Engineer: The target is a dinitrogenase iron-molybdenum cofactor biosynthesis domain-containing protein: MIMIQINIACGTDDGVTFTEEHFGSAKFYLLYTINLETGELNYVDKIYNTSPQEQTHGDPKKAKSVSELMQNVHVLVGSAMGPNIVRMRKKFIPVISRERDIESAMEKLKDKLGVIKRNLEMPPEEDREIIYIG

The starting design is an 80-residue minibinder: SDAPLIEHGRLIAGSEEFRAELLKFLRENGVSEELVARIAALFDRPDFDKRFARFVREDLPAEVRDRYYRVYFGDPAKYQ

Predicted structure:
């Protein structure tokens, strides 16, 4: 009954499936919480990707890195992470899904809650383990 | 096509950070220290990009290769 809710971000271009490119190139992110003890999954919010890499020229006021957008997120879920995995796994738990459908992937993620909990307990200087689903 | 592998190989050769991540990925997926040392010994070669592409296609166990493609590129079928 202690702090056991975690925040999950899923990268998407259509709101239903993961973006085909790496996580950082998604048009927007669906935010979920999951309870590590019960597996209760709740959709929370949507945030648009305003990073410089994903914007057209000329709107620097809205520019934020993907990492800045994810400050309160514990877990990143996508089809791929790209070379930026090296930096993402220092702050976040990366999940690679073969399941394209986001809701189906979230159900499968419930089988990995033990691994997620273990990774949340790791020292800050250690890389988080890459988790594979689907 | 080897082009995505060759491009990634060039990124790895040019960055200590990416070199270290490759070795960590291999070890996490159970690649033998002998094989890890073999690719690490090639980092400074001018033709590392081509040697890296061959290493991924020919030397990695199939499950490790599949995970490599998933992490970096997504669907492996697109890059075979």

Where do they meet?

Analyst: Binder helices 2 and 5 cover a largely hydrophobic target patch around P83, I85, V86, I130 and Y132, bordered by the charged R87, R89, R98 and D127. Every structure and outcome here is a prediction, with no binding measurements behind it.

Engineer: The first round is L11V+R70K+Y72T+K78G. Binder L11 touches target P83, R70 lies against target R98, Y72 covers target G82, P83 and I85, and K78 pairs with target E20.

Analyst: Predicted binding is far weaker, and the binder has no reliable placement. Shrinking two side chains around target P83 may hurt, but the changes cannot be separated.

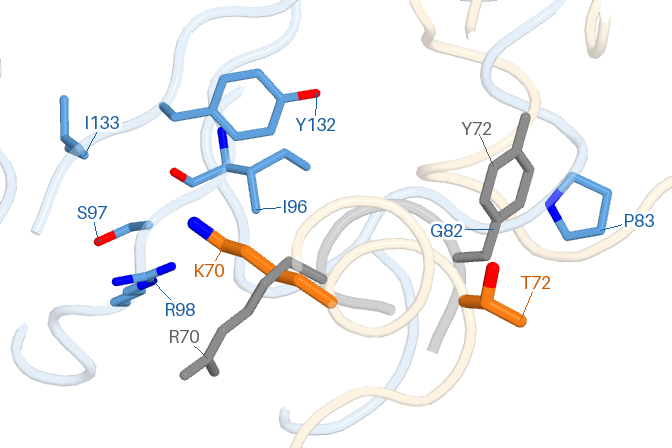
Y72T and R70K near target G82, P83 and R98, with old side chains gray, new ones orange and target residues blue. Throughout, dashed lines are the polar contacts of just the one model drawn; the text goes by what most predictions agree on, which may be fewer bonds.

Engineer: What about E21Q? Binder E21 rests on target V86 and forms a salt bridge with R89, close to the like-charged D127.

Analyst: It brings a large predicted loss, with no dependable pose. The salt bridge may matter more here than the repulsion.

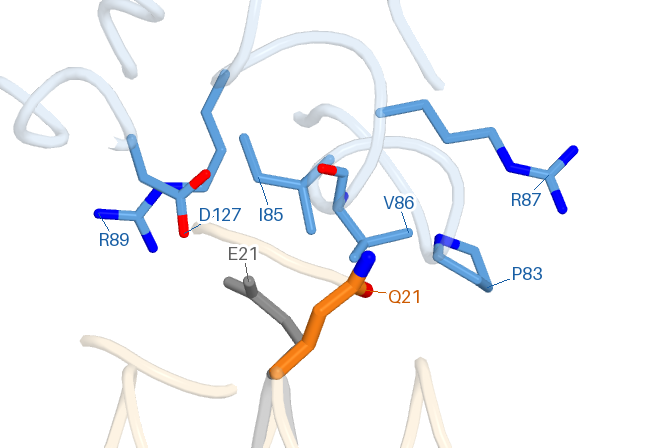
E21Q beside target V86, R89 and D127.

Engineer: And F25N, where the binder's ring only grazes target I130 and Y132?

Analyst: It is superior by the score and becomes the working design. N25 grazes the same residues. Binder E63 gains a salt bridge to target R98, though binder R67 now sits near that like charge, and binder K24 loses its bridge to target D127. These mixed shifts do not clearly explain the gain.

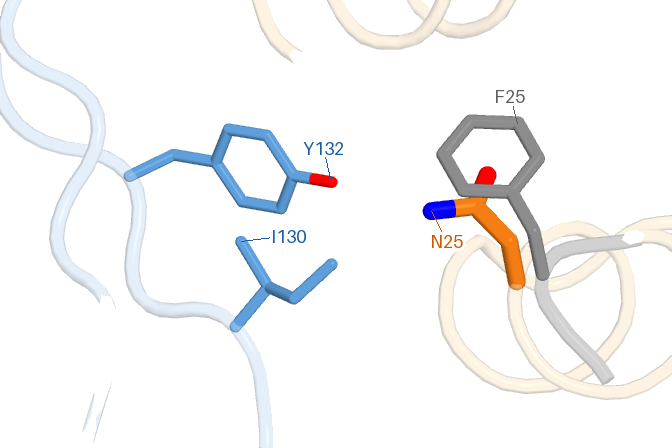
F25N next to target I130 and Y132.

Engineer: How does E21Q fare with N25 present? Binder E21 still bridges to target R89 and touches V86.

Analyst: Predicted affinity is much lower, and the pose is uncertain. In this setting too, an amide seems a poor substitute for the charge.

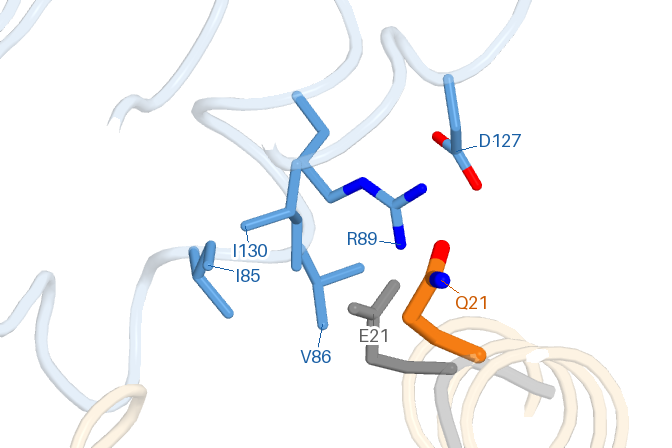
E21Q among target V86, R89 and D127.

Engineer: Next is F18Y+E28N+R67M+K78Q. Binder F18 sits on target P83 and V86, E28 pairs with target R89, R67 leans on target Y132, and K78 brushes target E20.

Analyst: The variant is far inferior by the score and finds no settled position. It removes a salt bridge and adds a hydroxyl to a nonpolar contact, either of which could contribute.

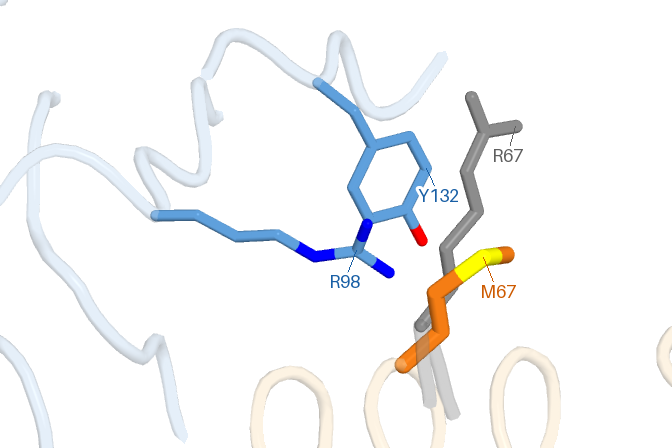
R67M near target R98 and Y132.

Engineer: What does Y72H do? The binder's tyrosine lies over target G82, P83 and I85.

Analyst: Predicted binding weakens sharply, leaving no trustworthy pose. Histidine is smaller and more polar, so it probably covers that nonpolar surface less well.

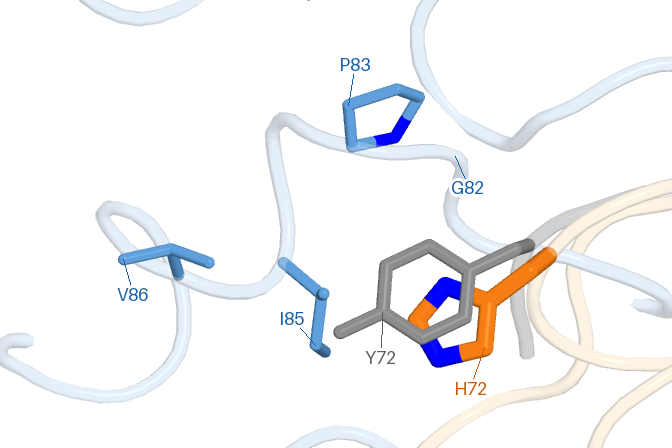
Y72H beside target G82, P83 and I85.

Engineer: Consider F18L+R70Y+V71Y+Y72F. Binder F18 and Y72 share target P83, and R70 meets target R98. Binder V71 nestles against target I85, I130 and Y132, its backbone hydrogen-bonding to the backbone of M81 and G82.

Analyst: The predicted loss is large, and the docking is unresolved. Tyrosine may be too bulky for valine's place, though no change is isolated.

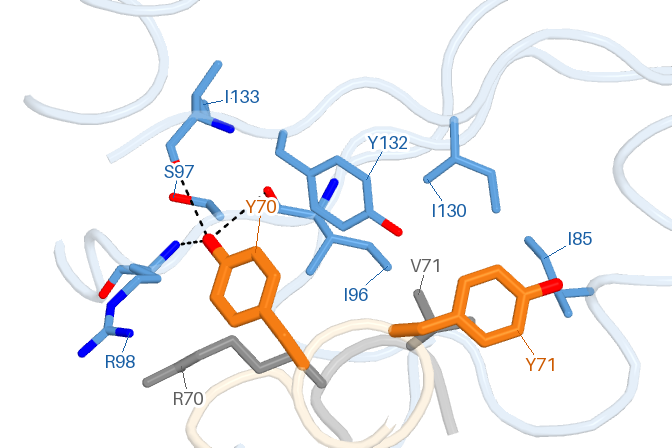
V71Y and R70Y near target I85, I96, R98 and Y132.

Engineer: How about E17R? Binder E17 touches target V86 and makes a salt bridge with R87.

Analyst: Predicted affinity falls a long way, without a credible pose. The charge reversal likely turns attraction to target R87 into repulsion.

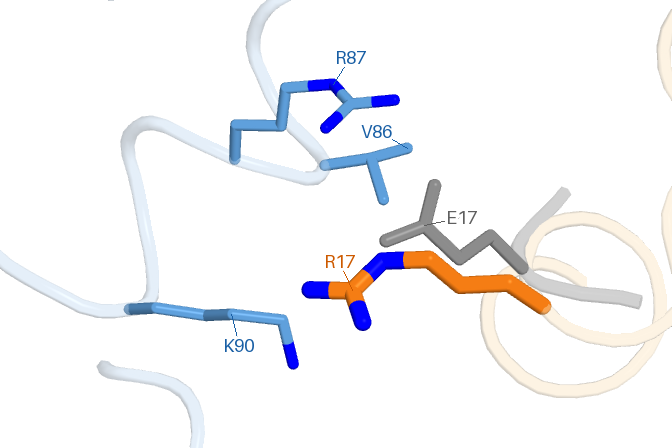
E17R facing target V86, R87 and K90.

Engineer: Then comes F18L+N29K+G74L+K78Y. Binder F18 contacts target P83 and V86, while N29, G74 and K78 only skim target Y132, A80 and E20, respectively.

Analyst: This is much inferior by the score, with no clear placement. Losing the ring or the flexible loop glycine could be responsible.

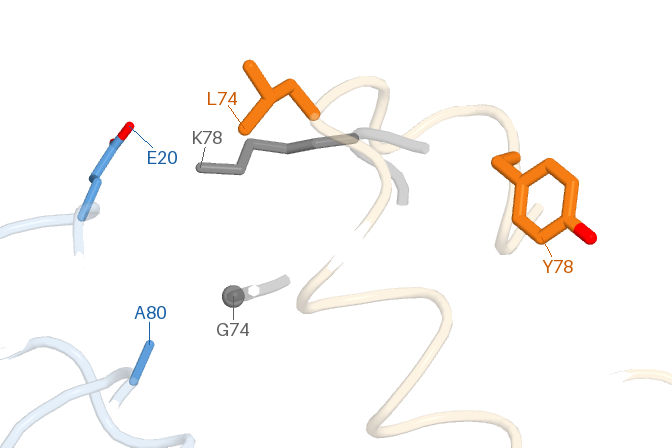
G74L and K78Y near target E20 and A80.

Engineer: And E21D+E28Q+R67I+G74R? Binder E21 and E28 both pair with target R89, R67 rests on target Y132, and G74 skims target A80.

Analyst: Predicted binding is much weaker, and no firm pose emerges. Shortening one acid and neutralizing the other may loosen the hold on target R89, among other effects.

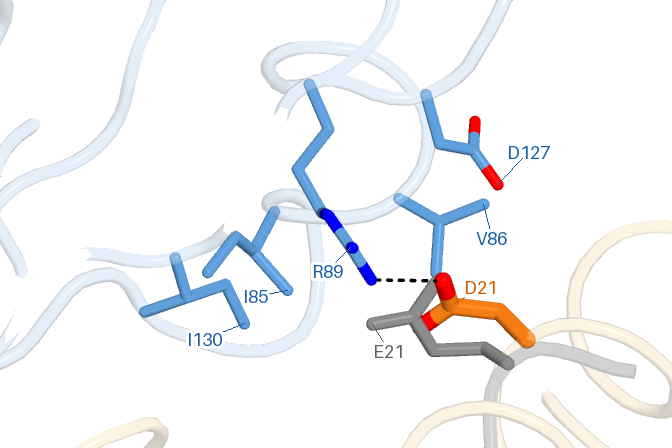
E21D beside target V86, R89 and D127.

Engineer: What about R67M alone? The binder's arginine lies on target Y132, near the like-charged R98.

Analyst: That is a large predicted loss, with the binder's position undefined. Any relief from repulsion apparently fails to make up for losing arginine's contact with the ring.

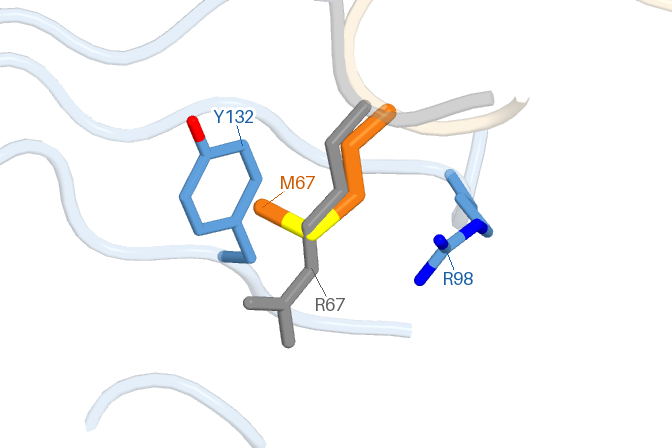
R67M next to target R98 and Y132.

Engineer: And R67Y, which replaces that same contact on target Y132 with an aromatic side chain?

Analyst: It is far inferior by the score and lacks a reliable pose. A ring may not reproduce arginine's reach or its cationic attraction to tyrosine.

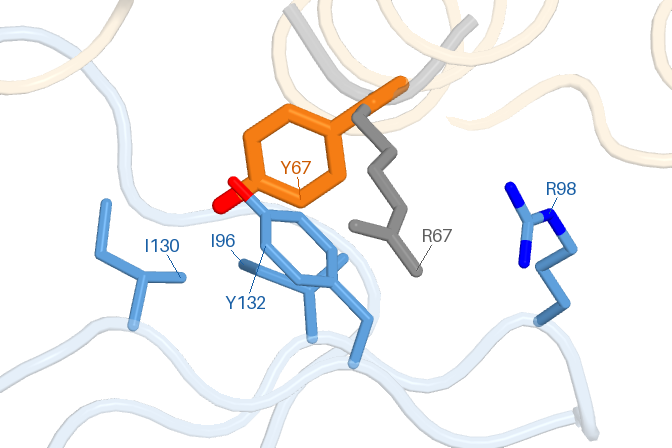
R67Y near target R98, I130 and Y132.

Engineer: Now take F18M+E21A+V71S+F73L. Binder F18 and E21 share target V86, E21 bridges to target R89, V71 sits against target I85, I130 and Y132, and F73 brushes target A80.

Analyst: Predicted affinity is far lower, and the arrangement is uncertain. A salt bridge disappears and a polar serine enters a hydrophobic spot, so several causes are plausible.

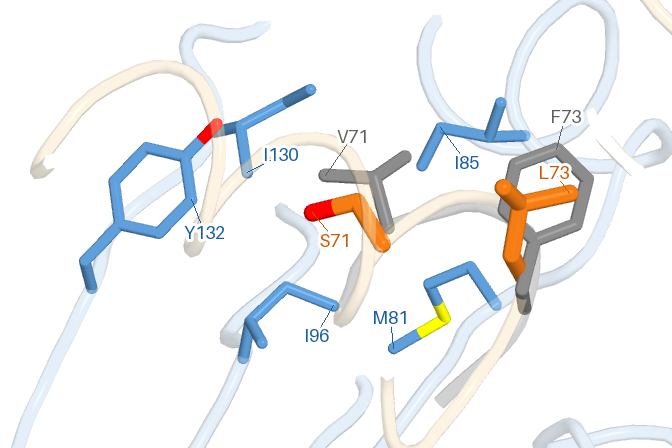
V71S and F73L near target M81, I85 and I130.

Engineer: How does R67I do, with a branched side chain replacing the arginine on target Y132?

Analyst: Predicted binding drops steeply, with no settled pose. Methionine, tyrosine and isoleucine all lose here, which suggests that the charge of binder R67 matters, perhaps within the binder too.

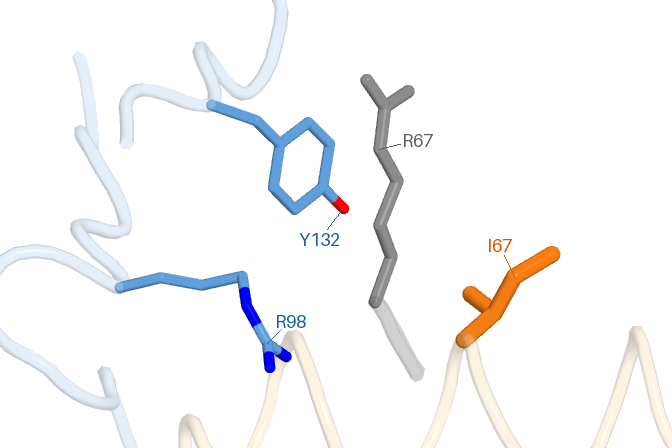
R67I beside target R98 and Y132.

Engineer: Next is E21Y+S32A+R70W+V71A. Binder E21 pairs with target R89, S32 has no consistent contact, R70 meets target R98, and V71 lies against target I85, I130 and Y132.

Analyst: The result is a large predicted loss and an unreliable pose. Alanine may leave a gap and the salt bridge is gone, but no single change can be blamed.

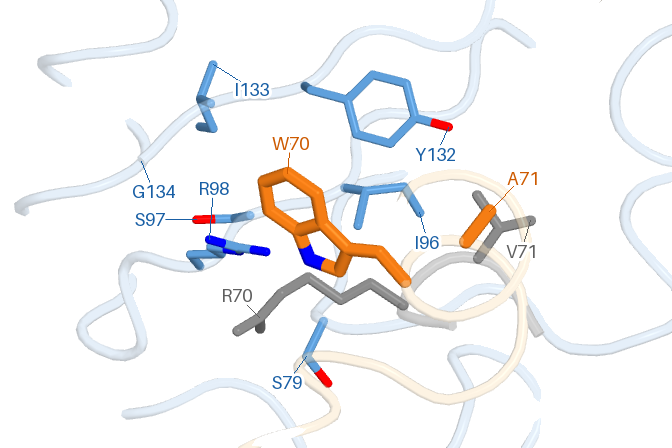
V71A and R70W near target S79, I96, R98 and Y132.

Engineer: What about E21Q+N25F+Y68F+R70W? Binder E21 bridges to target R89 near D127, N25 grazes target I130 and Y132, Y68 makes no lasting contact, and R70 lies against target R98.

Analyst: Predicted affinity is higher, and this becomes the working design, with F25 restored. Binder W70 spreads over target S79, I96 and R98, while Q21 keeps target V86 and hydrogen-bonds to R89 and D127. Binder V71 now reaches target I96, and K24 regains its bridge to target D127 but stops leaning on R89. F68 still has no steady contact, and F25 just grazes target Y132.

Tryptophan plausibly trades repulsion for a broad contact, and glutamine can suit both neighboring charges. Yet E21Q loses alone and R70W appears in a losing set, so the credit belongs to the combination.

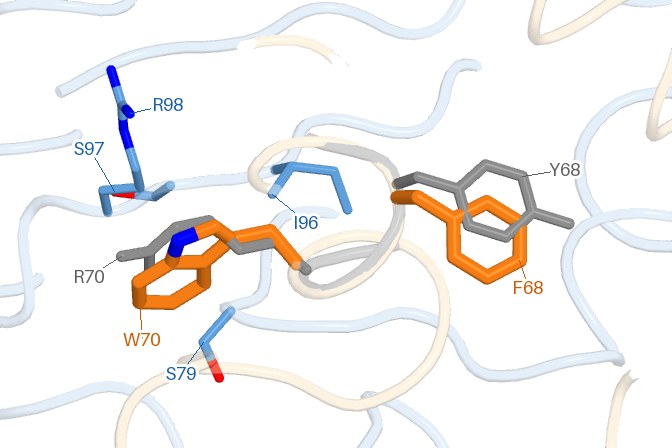
R70W and Y68F with target S79, I96, S97 and R98.

Engineer: From there, consider S15D+Q21D+V71Y+G74K. Binder S15 has no regular contact, Q21 hydrogen-bonds to target R89 and D127, V71 touches target I85, I96, I130 and Y132, and G74 skims target S79 and A80.

Analyst: It is far inferior by the score, with no dependable docking. Aspartate may repel target D127, and tyrosine may crowd the hydrophobic patch.

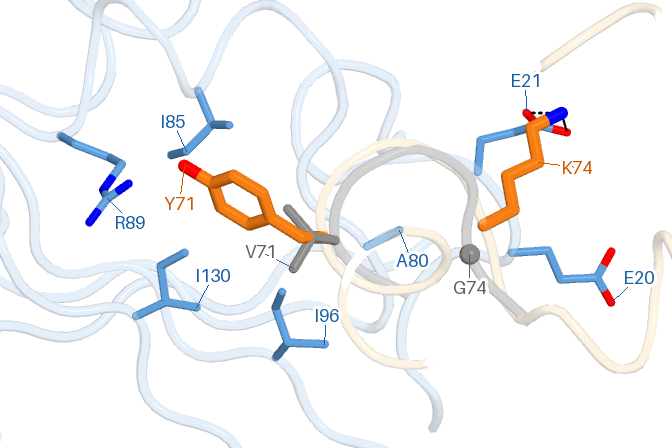
V71Y and G74K near target A80, I85, I96 and I130.

Engineer: And Q21Y+F25M+N29R+F73M? Binder Q21 links target R89 and D127, F25 and N29 brush target Y132, and F73 brushes target A80.

Analyst: Predicted binding is far weaker, and the pose is unresolved. Losing glutamine's hydrogen bonds is one possible cause, and disturbing the binder's own core is another.

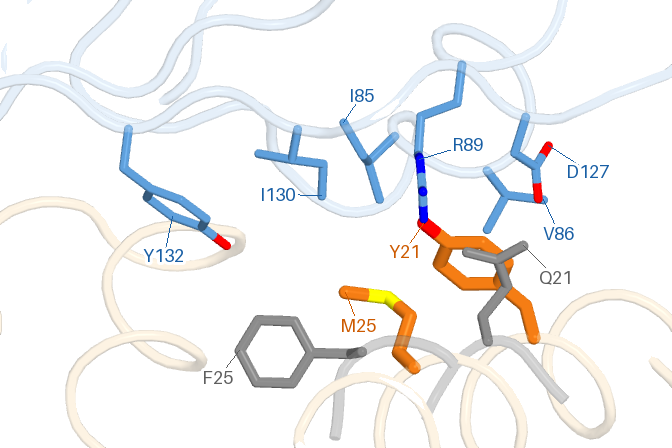
Q21Y and F25M near target V86, R89, D127 and Y132.

Engineer: Which design is best overall?

Analyst: The one that differs from the start by E21Q+Y68F+R70W. It is far superior to the start by the score, and its interface is predicted with confidence. Its sequence is: SDAPLIEHGRLIAGSEEFRAQLLKFLRENGVSEELVARIAALFDRPDFDKRFARFVREDLPAEVRDRFYWVYFGDPAKYQ

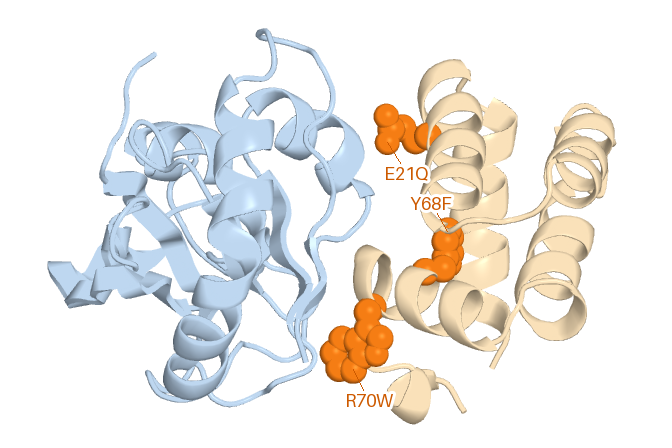
The final complex, with the target pale blue, the binder pale orange and side chains that differ from the start as orange spheres.

Engineer: So what does this target want from a binder?

Analyst: The predictions favor hydrophobic cover for target P83, I85 and V86, supplied by binder L11, F18 and Y72. They favor a compact valine at binder 71, whose backbone bonds to target M81 and G82, and arginine at binder 67 against target Y132. Around the rim, binder E28 and D66 pair with target R89 and R98, and K24 with target D127. Binder W70 over target S79, I96 and R98 is favored together with Q21 and F68; without those partners, position 21 does better as glutamate than as glutamine.

The clearest things to avoid are arginine at binder 17, histidine at 72 and uncharged hydrophobic replacements at 67. Variants that alter binder F18 or V71 also bring predicted losses, although always alongside other changes.